# Designing a minibinder for a DUF177 domain-containing protein

The target is a DUF177 domain-containing protein from Desulfonatronospira.

Target sequence: MLLSDWLPLSEIPDQGVKYFFQDDSRWILLWEKFGLDCGMEKSLVSNLEVLPQPDGVYFRGRIQGQVAMTCSRCLEPGTVDIDYNIDVYESFEADPEDPPGYSPLKFEDGQWWFSPEQLAWEHFVLALPDKPLCSGDCKGICPACGENINTGLCACPEESFDPRLAVFRNLKINR

Starting binder: QPRLTEFEEYKLRLIVKEALRPIFDRIRRENPEKYVTPEAKARRNALFNDFFEKTFEAAKEAVERRLQQ

Backbone model:
């Protein structure tokens, strides 16, 4: 659940309204709340158009920016481009028993409310990679010496670890 | 002992919700006369919630099985 307030849908004009979220400190608080290993590289700009309809609400928008994440393979810092579209219709007949935080709409005190920040957060979460990489070609960490193979500083020989295999060192092994 | 973290479960629920959204929306759109009364709507919503939870639990079990490999 986001830290921000729910807004009354009754205050949205028939032609809709646009929201812009460019608040780095709020994103950082959310990342800390959910324990995400995530930093800001380029400010996340979220735009969201809220279009009331007779039987629901149409949400259209985009989240753009760049975040820092630890590479899952070599553990060096990496960057992840965020560019994600929001295009969802939320019906007033939506599933009422959704777990907390799944619906950007709620009915309370005789009226409908919506959370543009919750919608933006949910789409940000869906846009994050499960296995961030510093590059598509990341070779990771050498298991023998712990050096980052991508830097070229690893000098470990492939078969020096077993004395019985030392006798085969003069044979050319093409692997 | 949970095998997925709280955040991983939260994300999986979002993934399942978005995957099922077009199916639930289609059923609502194509069956307006079947679900007119409040009781019929409540029954439909209970079936949707049950299908969601079963889908989520199946997905969670599959992911956790892979983590044990």
């Amino acid at each position: 659940m986001l830290l921000s307030d729910w807004l009354p849908l009754s205050e949205i004009p028939d032609q809709g309204v646009k929201y812009f979220f460019q608040d780095d400190s709020r994103w950082i608080l959310l990342w800390e709340k959910f324990g995400l290993d995530c930093g800001m590289e380029k400010s996340l700009v979220s735009n969201l158009e809220v279009l009331p309809q007779p039987d629901g609400v149409y949400f259209r928008g985009r989240i753009q920016g760049q975040v820092a994440m630890t590479c899952s393979r070599c553990l060096e810092p990496g960057t992840v481009d965020i560019d994600y579209n929001i295009d969802v219709y939320e019906s007033f007949e939506a599933d009422p028993e959704d777990p907390p935080g799944y619906s950007p709409l709620k009915f309370e005190d005789g009226q409908w409310w919506f959370s543009p920040e919750q919608l933006a957060w949910e789409h940000f979460v869906l846009a994050l990679p499960d296995k961030p990489l510093c590059s598509g070609d990341c070779k990771g960490i050498c298991p023998a010496c712990g050096e980052n193979i991508n830097t070229g500083l690893c000098a470990c020989p492939e078969e020096s670890f077993d004395p019985r295999l030392a006798v085969f060192r003069n044979l050319k092994i093409n692997r | 002992q949970p095998r997925l973290t709280e955040f991983e479960e939260y994300k999986l629920r979002l993934i399942v919700k978005e995957a099922l959204r077009p199916i639930f929306d289609r059923i609502r759109r194509e069956n307006p006369e079947k679900y007119v009364t409040p009781e019929a709507k409540a029954r439909r919503n209970a079936l949707f919630n049950d299908f969601f939870e079963k889908t989520f639990e199946a997905a969670k079990e599959a992911v956790e099985r892979r983590l044990q490999q």

All structures and binding outcomes here come from computation, and none has been measured.

## Helix 1 and the target's helices

What does L14Q do to the starting binder, which serves as the first reference?

Result: Predicted affinity decreases sharply. In the reference, the binder's L14 rests against the target's helical E122, V125 and L126. With glutamine, no reliable binding arrangement emerges, suggesting that this largely nonpolar patch needs a hydrophobic partner.

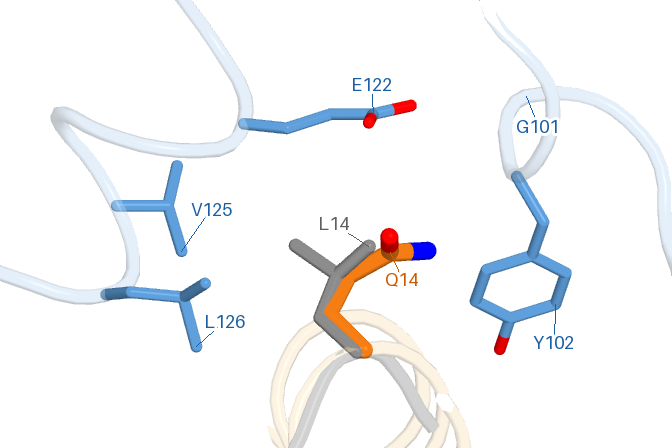
L14Q overlaid on the reference pose near target E122, V125 and L126, with the old side chain gray, the new one orange and target residues blue. Only one of the repeated predictions is pictured each time, with dashes for its possible hydrogen bonds; the description keeps to bonds found in a majority of the models.

How does Y10F+K11Q fare?

Result: There is a large decrease in predicted affinity, and the pose becomes uncertain. The binder's Y10 normally packs against and hydrogen-bonds to target W121, while K11 bonds to the backbone of target V125 and L128 and forms a salt bridge with D130. The swaps remove a hydroxyl and a positive charge, and either loss could matter.

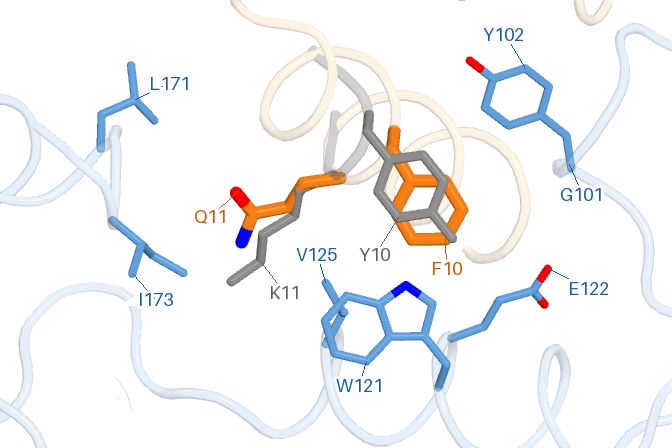
Y10F+K11Q with target residues including W121, E122 and V125.

What happens with Y10R+K11D+F48Y?

Result: Predicted affinity decreases steeply, with no dependable pose. Arginine replaces the ring beside target W121, and aspartate could repel the target's D130. The binder's F48, on helix 2, had no lasting target contact. The three effects cannot be separated.

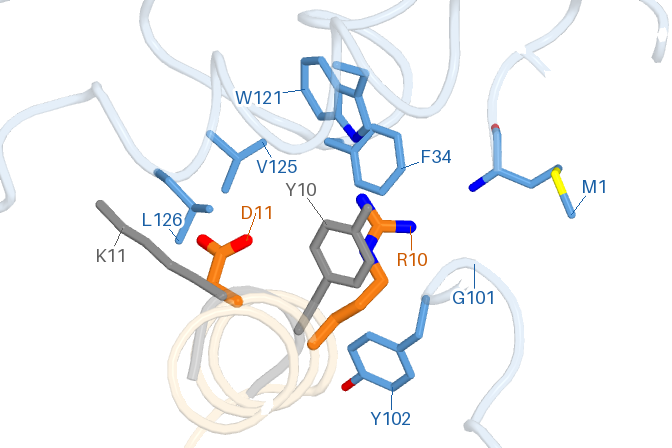
Y10R and K11D overlaid on the reference pose near target F34, W121 and V125.

What about F7Q alone?

Result: This swap greatly decreases predicted affinity. The binder's F7 sits against target F34, L36 and V125, all hydrophobic. A polar amide probably suits that cluster poorly, and the design cannot be placed with confidence.

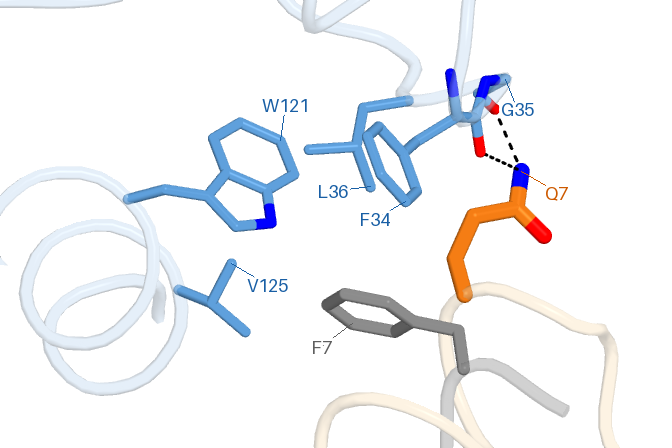
F7Q beside target F34, L36, W121 and V125.

What is the effect of K11Q+N45Q+E53I?

Result: Predicted affinity decreases markedly, and the binding geometry is unresolved. On the binder's helix 2, N45 only grazed target E93, A94 and D95, and E53 had no consistent contact. Losing K11's salt bridge to target D130 is the likeliest cause, though it is not tested alone.

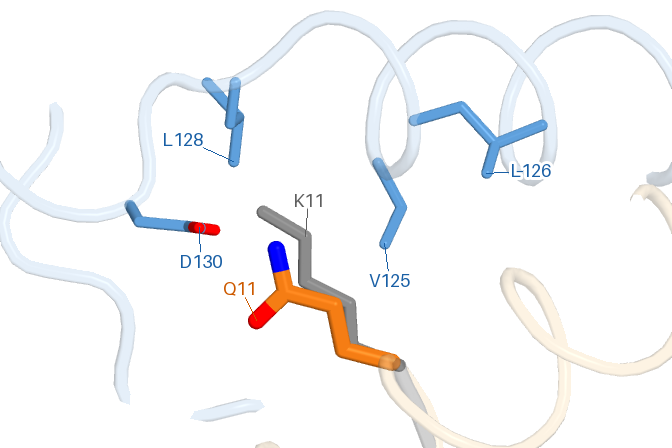
K11Q with target V125, L126, L128 and D130.

How does the binder respond to K11R+L14D+E18A?

Result: Its predicted affinity decreases heavily, leaving no trustworthy pose. Arginine preserves the charge at position 11, and the binder's E18 only brushed target V88 and L126. Aspartate at 14, however, brings a negative charge to the spot by target V125, L126 and acidic E122. Given L14Q, it is the main suspect.

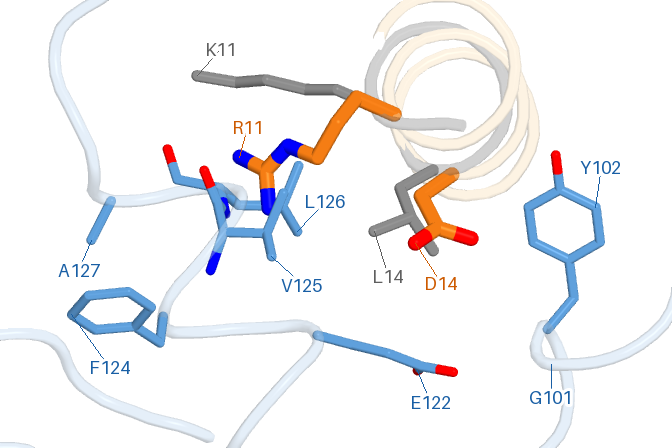
K11R and L14D overlaid on the reference pose near target E122, V125 and L126.

## Helix 1 along the target's loop and strand

What does R13L change?

Result: Predicted affinity stays about level, so the reference stands. The binder's R13 hydrogen-bonded to and packed against Y102 in a target loop, whereas leucine leans on nearby P99. The binder's Y10 picks up packing on Y102 as K17 loses it. R13's hydrogen bond appears dispensable.

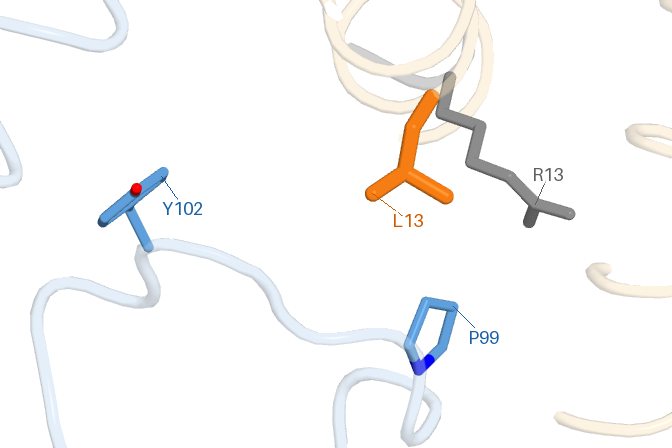
R13L next to target P99 and Y102.

How does D25N compare?

Result: Predicted affinity increases greatly, and this design becomes the reference. The binder's D25 scarcely reached Y89 on a target strand, but asparagine hydrogen-bonds to its backbone. An amide can donate a hydrogen bond where a carboxylate cannot, and shedding negative charge may also suit this acidic region. The gain comes despite the binder's R13 and R21 losing hydrogen bonds to target Y102 and Y89, respectively.

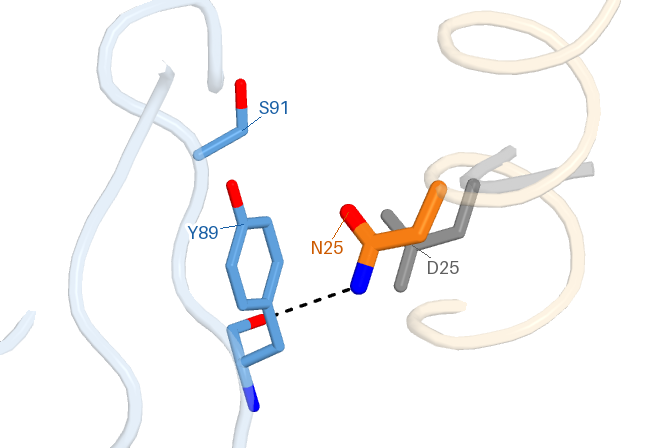
D25N beside target Y89 and S91.

What follows from F7L+Y10F+E18R?

Result: Predicted affinity decreases. The binder's L7 still meets the hydrophobic cluster, and R18 gains a salt bridge to target E122. However, F10 packs against target W121 without tyrosine's hydrogen bond, and the binder's K11 and N25 lose their bonds to the backbone of target V125 and Y89. Those losses may outweigh the new contacts, but no single swap can be blamed.

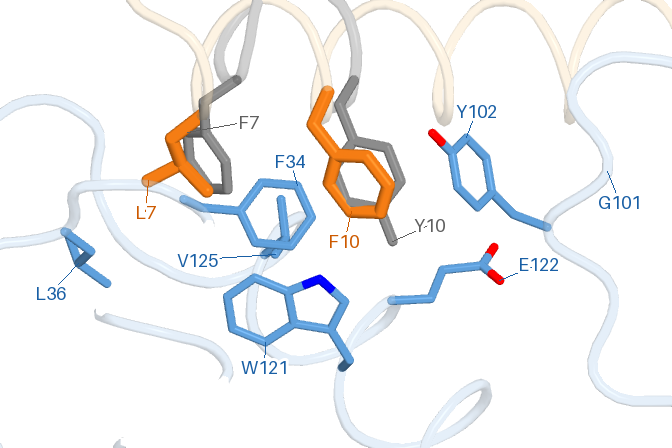
F7L and Y10F among target F34, L36, Y102, W121 and V125.

What comes of K11N+R21N?

Result: A large decrease in predicted affinity comes with an indeterminate pose. The binder's K11 paired with target D130, while R21 paired with E90 and packed on V88. Short, neutral asparagines can form neither salt bridge, which plausibly weakens two separate anchors.

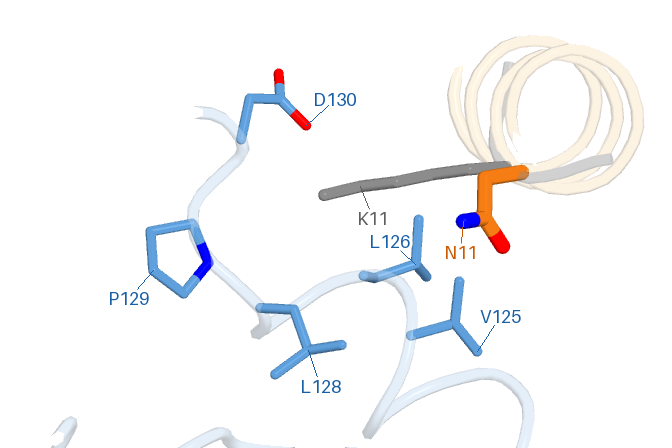
K11N overlaid on the reference pose near target V125, L128 and D130.

## The binder's loop, helix 2 and the flanks of helix 1

What does Y35G+R43E do?

Result: Predicted affinity increases, making this the new reference. Neither Y35 in the binder's loop nor R43 on helix 2 had a steady target contact. G35 just skims target E93, E43 stays clear, and the binder's K41 loses its salt bridge to E93. These contacts do not explain the gain.

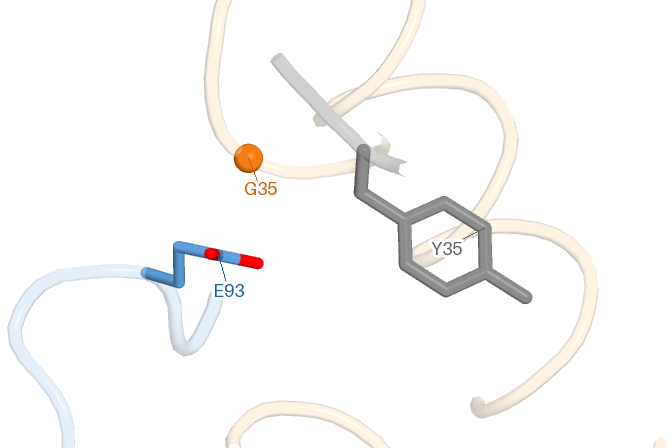
Y35G near target E93.

How does N25Q fare?

Result: Predicted affinity decreases sharply. Glutamine keeps the amide but adds a methylene group, and the hydrogen bond to the target's Y89 backbone disappears. The binder's K17 also loses its bond to the Y102 backbone. Since aspartate lacked the Y89 bond too, position 25 seems to need both asparagine's length and its hydrogen-bond donor.

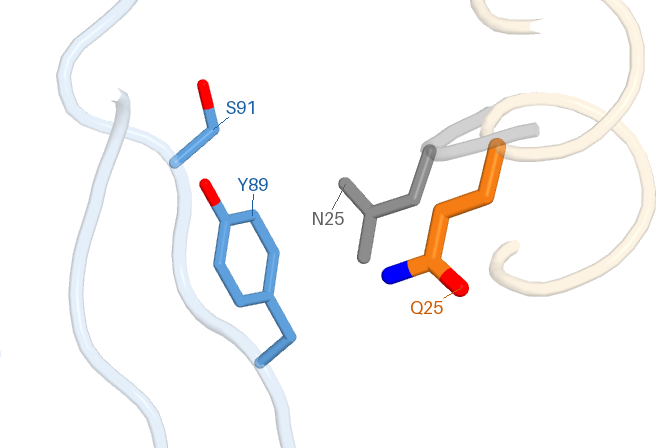
N25Q beside target Y89 and S91.

What is the effect of E39A, on helix 2?

Result: Predicted affinity is essentially unchanged, and the swap is not kept. Neither glutamate nor alanine holds a contact with the target, which fits a position that contributes little to the interface.

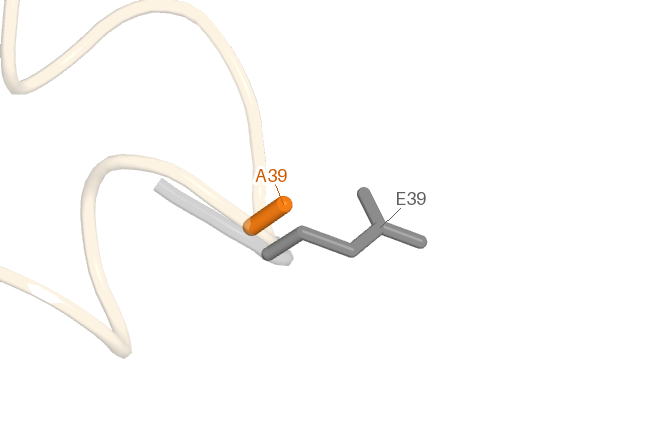
E39A, with no target residue near enough to be drawn.

What happens with F7Y+I15V?

Result: The pair decreases predicted affinity. The binder's Y7 keeps phenylalanine's partners, target F34, L36 and V125, but brings a hydroxyl to their nonpolar surface. The smaller V15 hardly reaches target L126, against which I15 packed. Either change could be responsible.

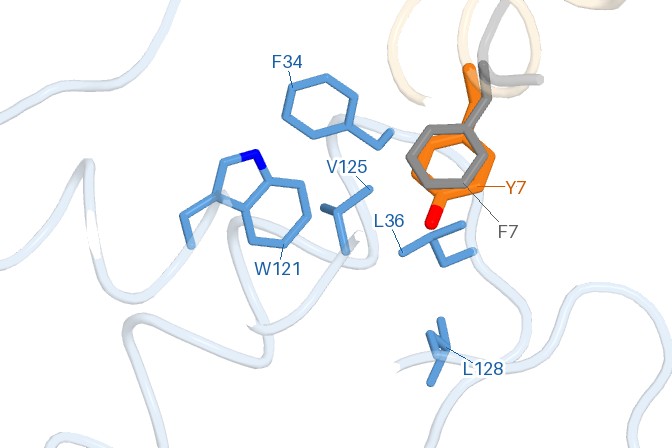
F7Y among target F34, L36, W121, V125 and L128.

How does K17R+R28Y+P32A compare?

Result: Predicted affinity holds roughly steady, and the reference remains. Like lysine, the binder's R17 bonds to the target's Y102 backbone and pairs with E122. Y28 covers target S91, E93 and A94 as arginine did, and A32 in the binder's loop makes only a glancing contact with target D55. The main contacts are preserved, consistent with the outcome.

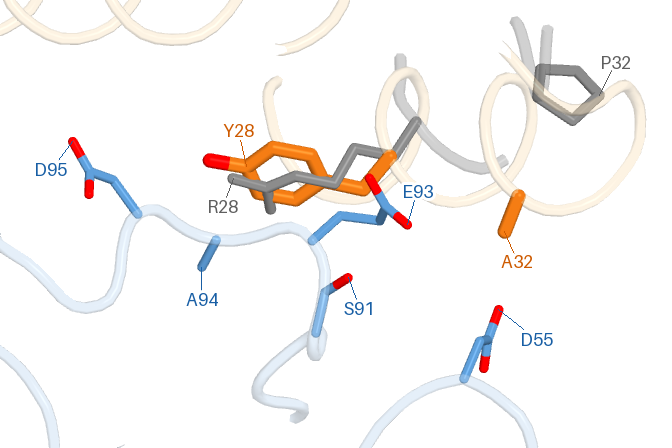
R28Y and P32A near target D55, S91, E93 and A94.

What about P32A+R44M+K54E?

Result: Predicted affinity decreases by a wide margin. Neutral methionine removes the salt bridge from the binder's R44 to target E93, while positions 32 and 54 have no stable contact before or after. The binder's K41 regains its bridge to E93, but K11 loses contacts with target V125 and L126. R44M is the likeliest cause, although it is not isolated.

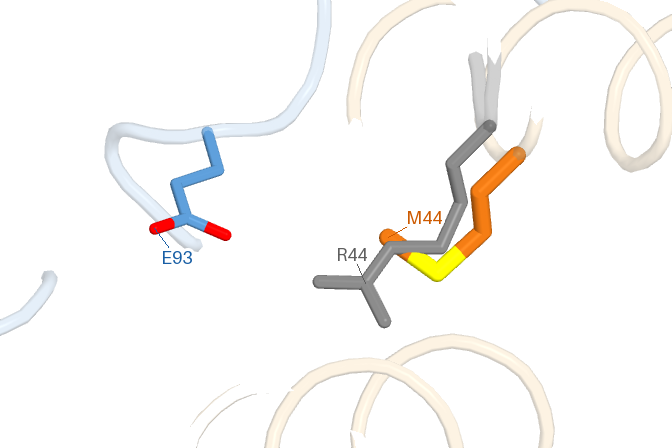
R44M near target E93.

What does K17R+R28Y+K54E do?

Result: Predicted affinity increases, and this design becomes the reference. The pose shifts: the binder's R17 keeps the salt bridge to target E122 and packs on Y102 and P104 instead of bonding to the Y102 backbone. Y28 rests on target S91 and E93, N25 adds hydrogen bonds to S91, and F24 gains packing on Y102. The binder's E54 has no steady target contact. K17R+R28Y made little difference alongside P32A, and K54E also appeared in a much weaker prediction, so the credit belongs to the combination.

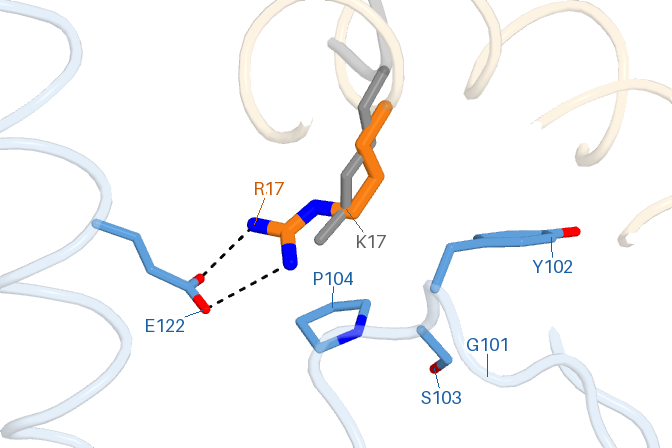
K17R with target Y102, S103, P104 and E122.

## The whole interface

The best design carries K17R+D25N+R28Y+Y35G+R43E+K54E. Its predicted affinity is far above that of the starting binder, and its interface is modelled with confidence.

Final binder: QPRLTEFEEYKLRLIVREALRPIFNRIYRENPEKGVTPEAKAERNALFNDFFEETFEAAKEAVERRLQQ

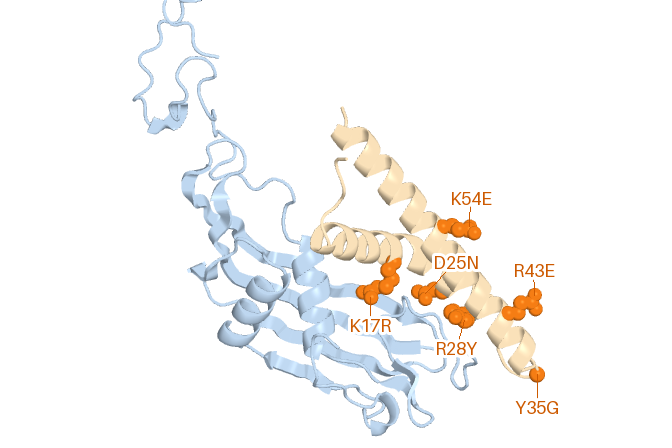
The final complex, with the target pale blue, the binder pale orange and side chains that differ from the start as orange spheres.

What does this target want from a binder?

The predictions favor hydrophobic side chains on helix 1 facing the target's F34, L36, V125 and L126. Single swaps support binder F7 and L14, while combined swaps suggest keeping I15 and Y10, whose ring and hydroxyl both serve target W121. They also favor asparagine at binder position 25, where a short amide reaches the target strand at Y89 and S91.

Around these, the models favor positive side chains opposite target acids: binder K11 with D130, R17 or K17 with E122, R21 with E90 and R44 with E93. This evidence is less direct, since those positions change only alongside others. In the final model, binder F24, F48 and F52 also pack on target Y102, and N45 and N49 hydrogen-bond to the same long loop, though their individual contributions are unknown.

The predictions argue against polar replacements for binder F7 or L14, against aspartate or glutamine at 25, and, more tentatively, against removing the positive charge at 11, 21 or 44. Positions 13 and 39 tolerate the swaps tried.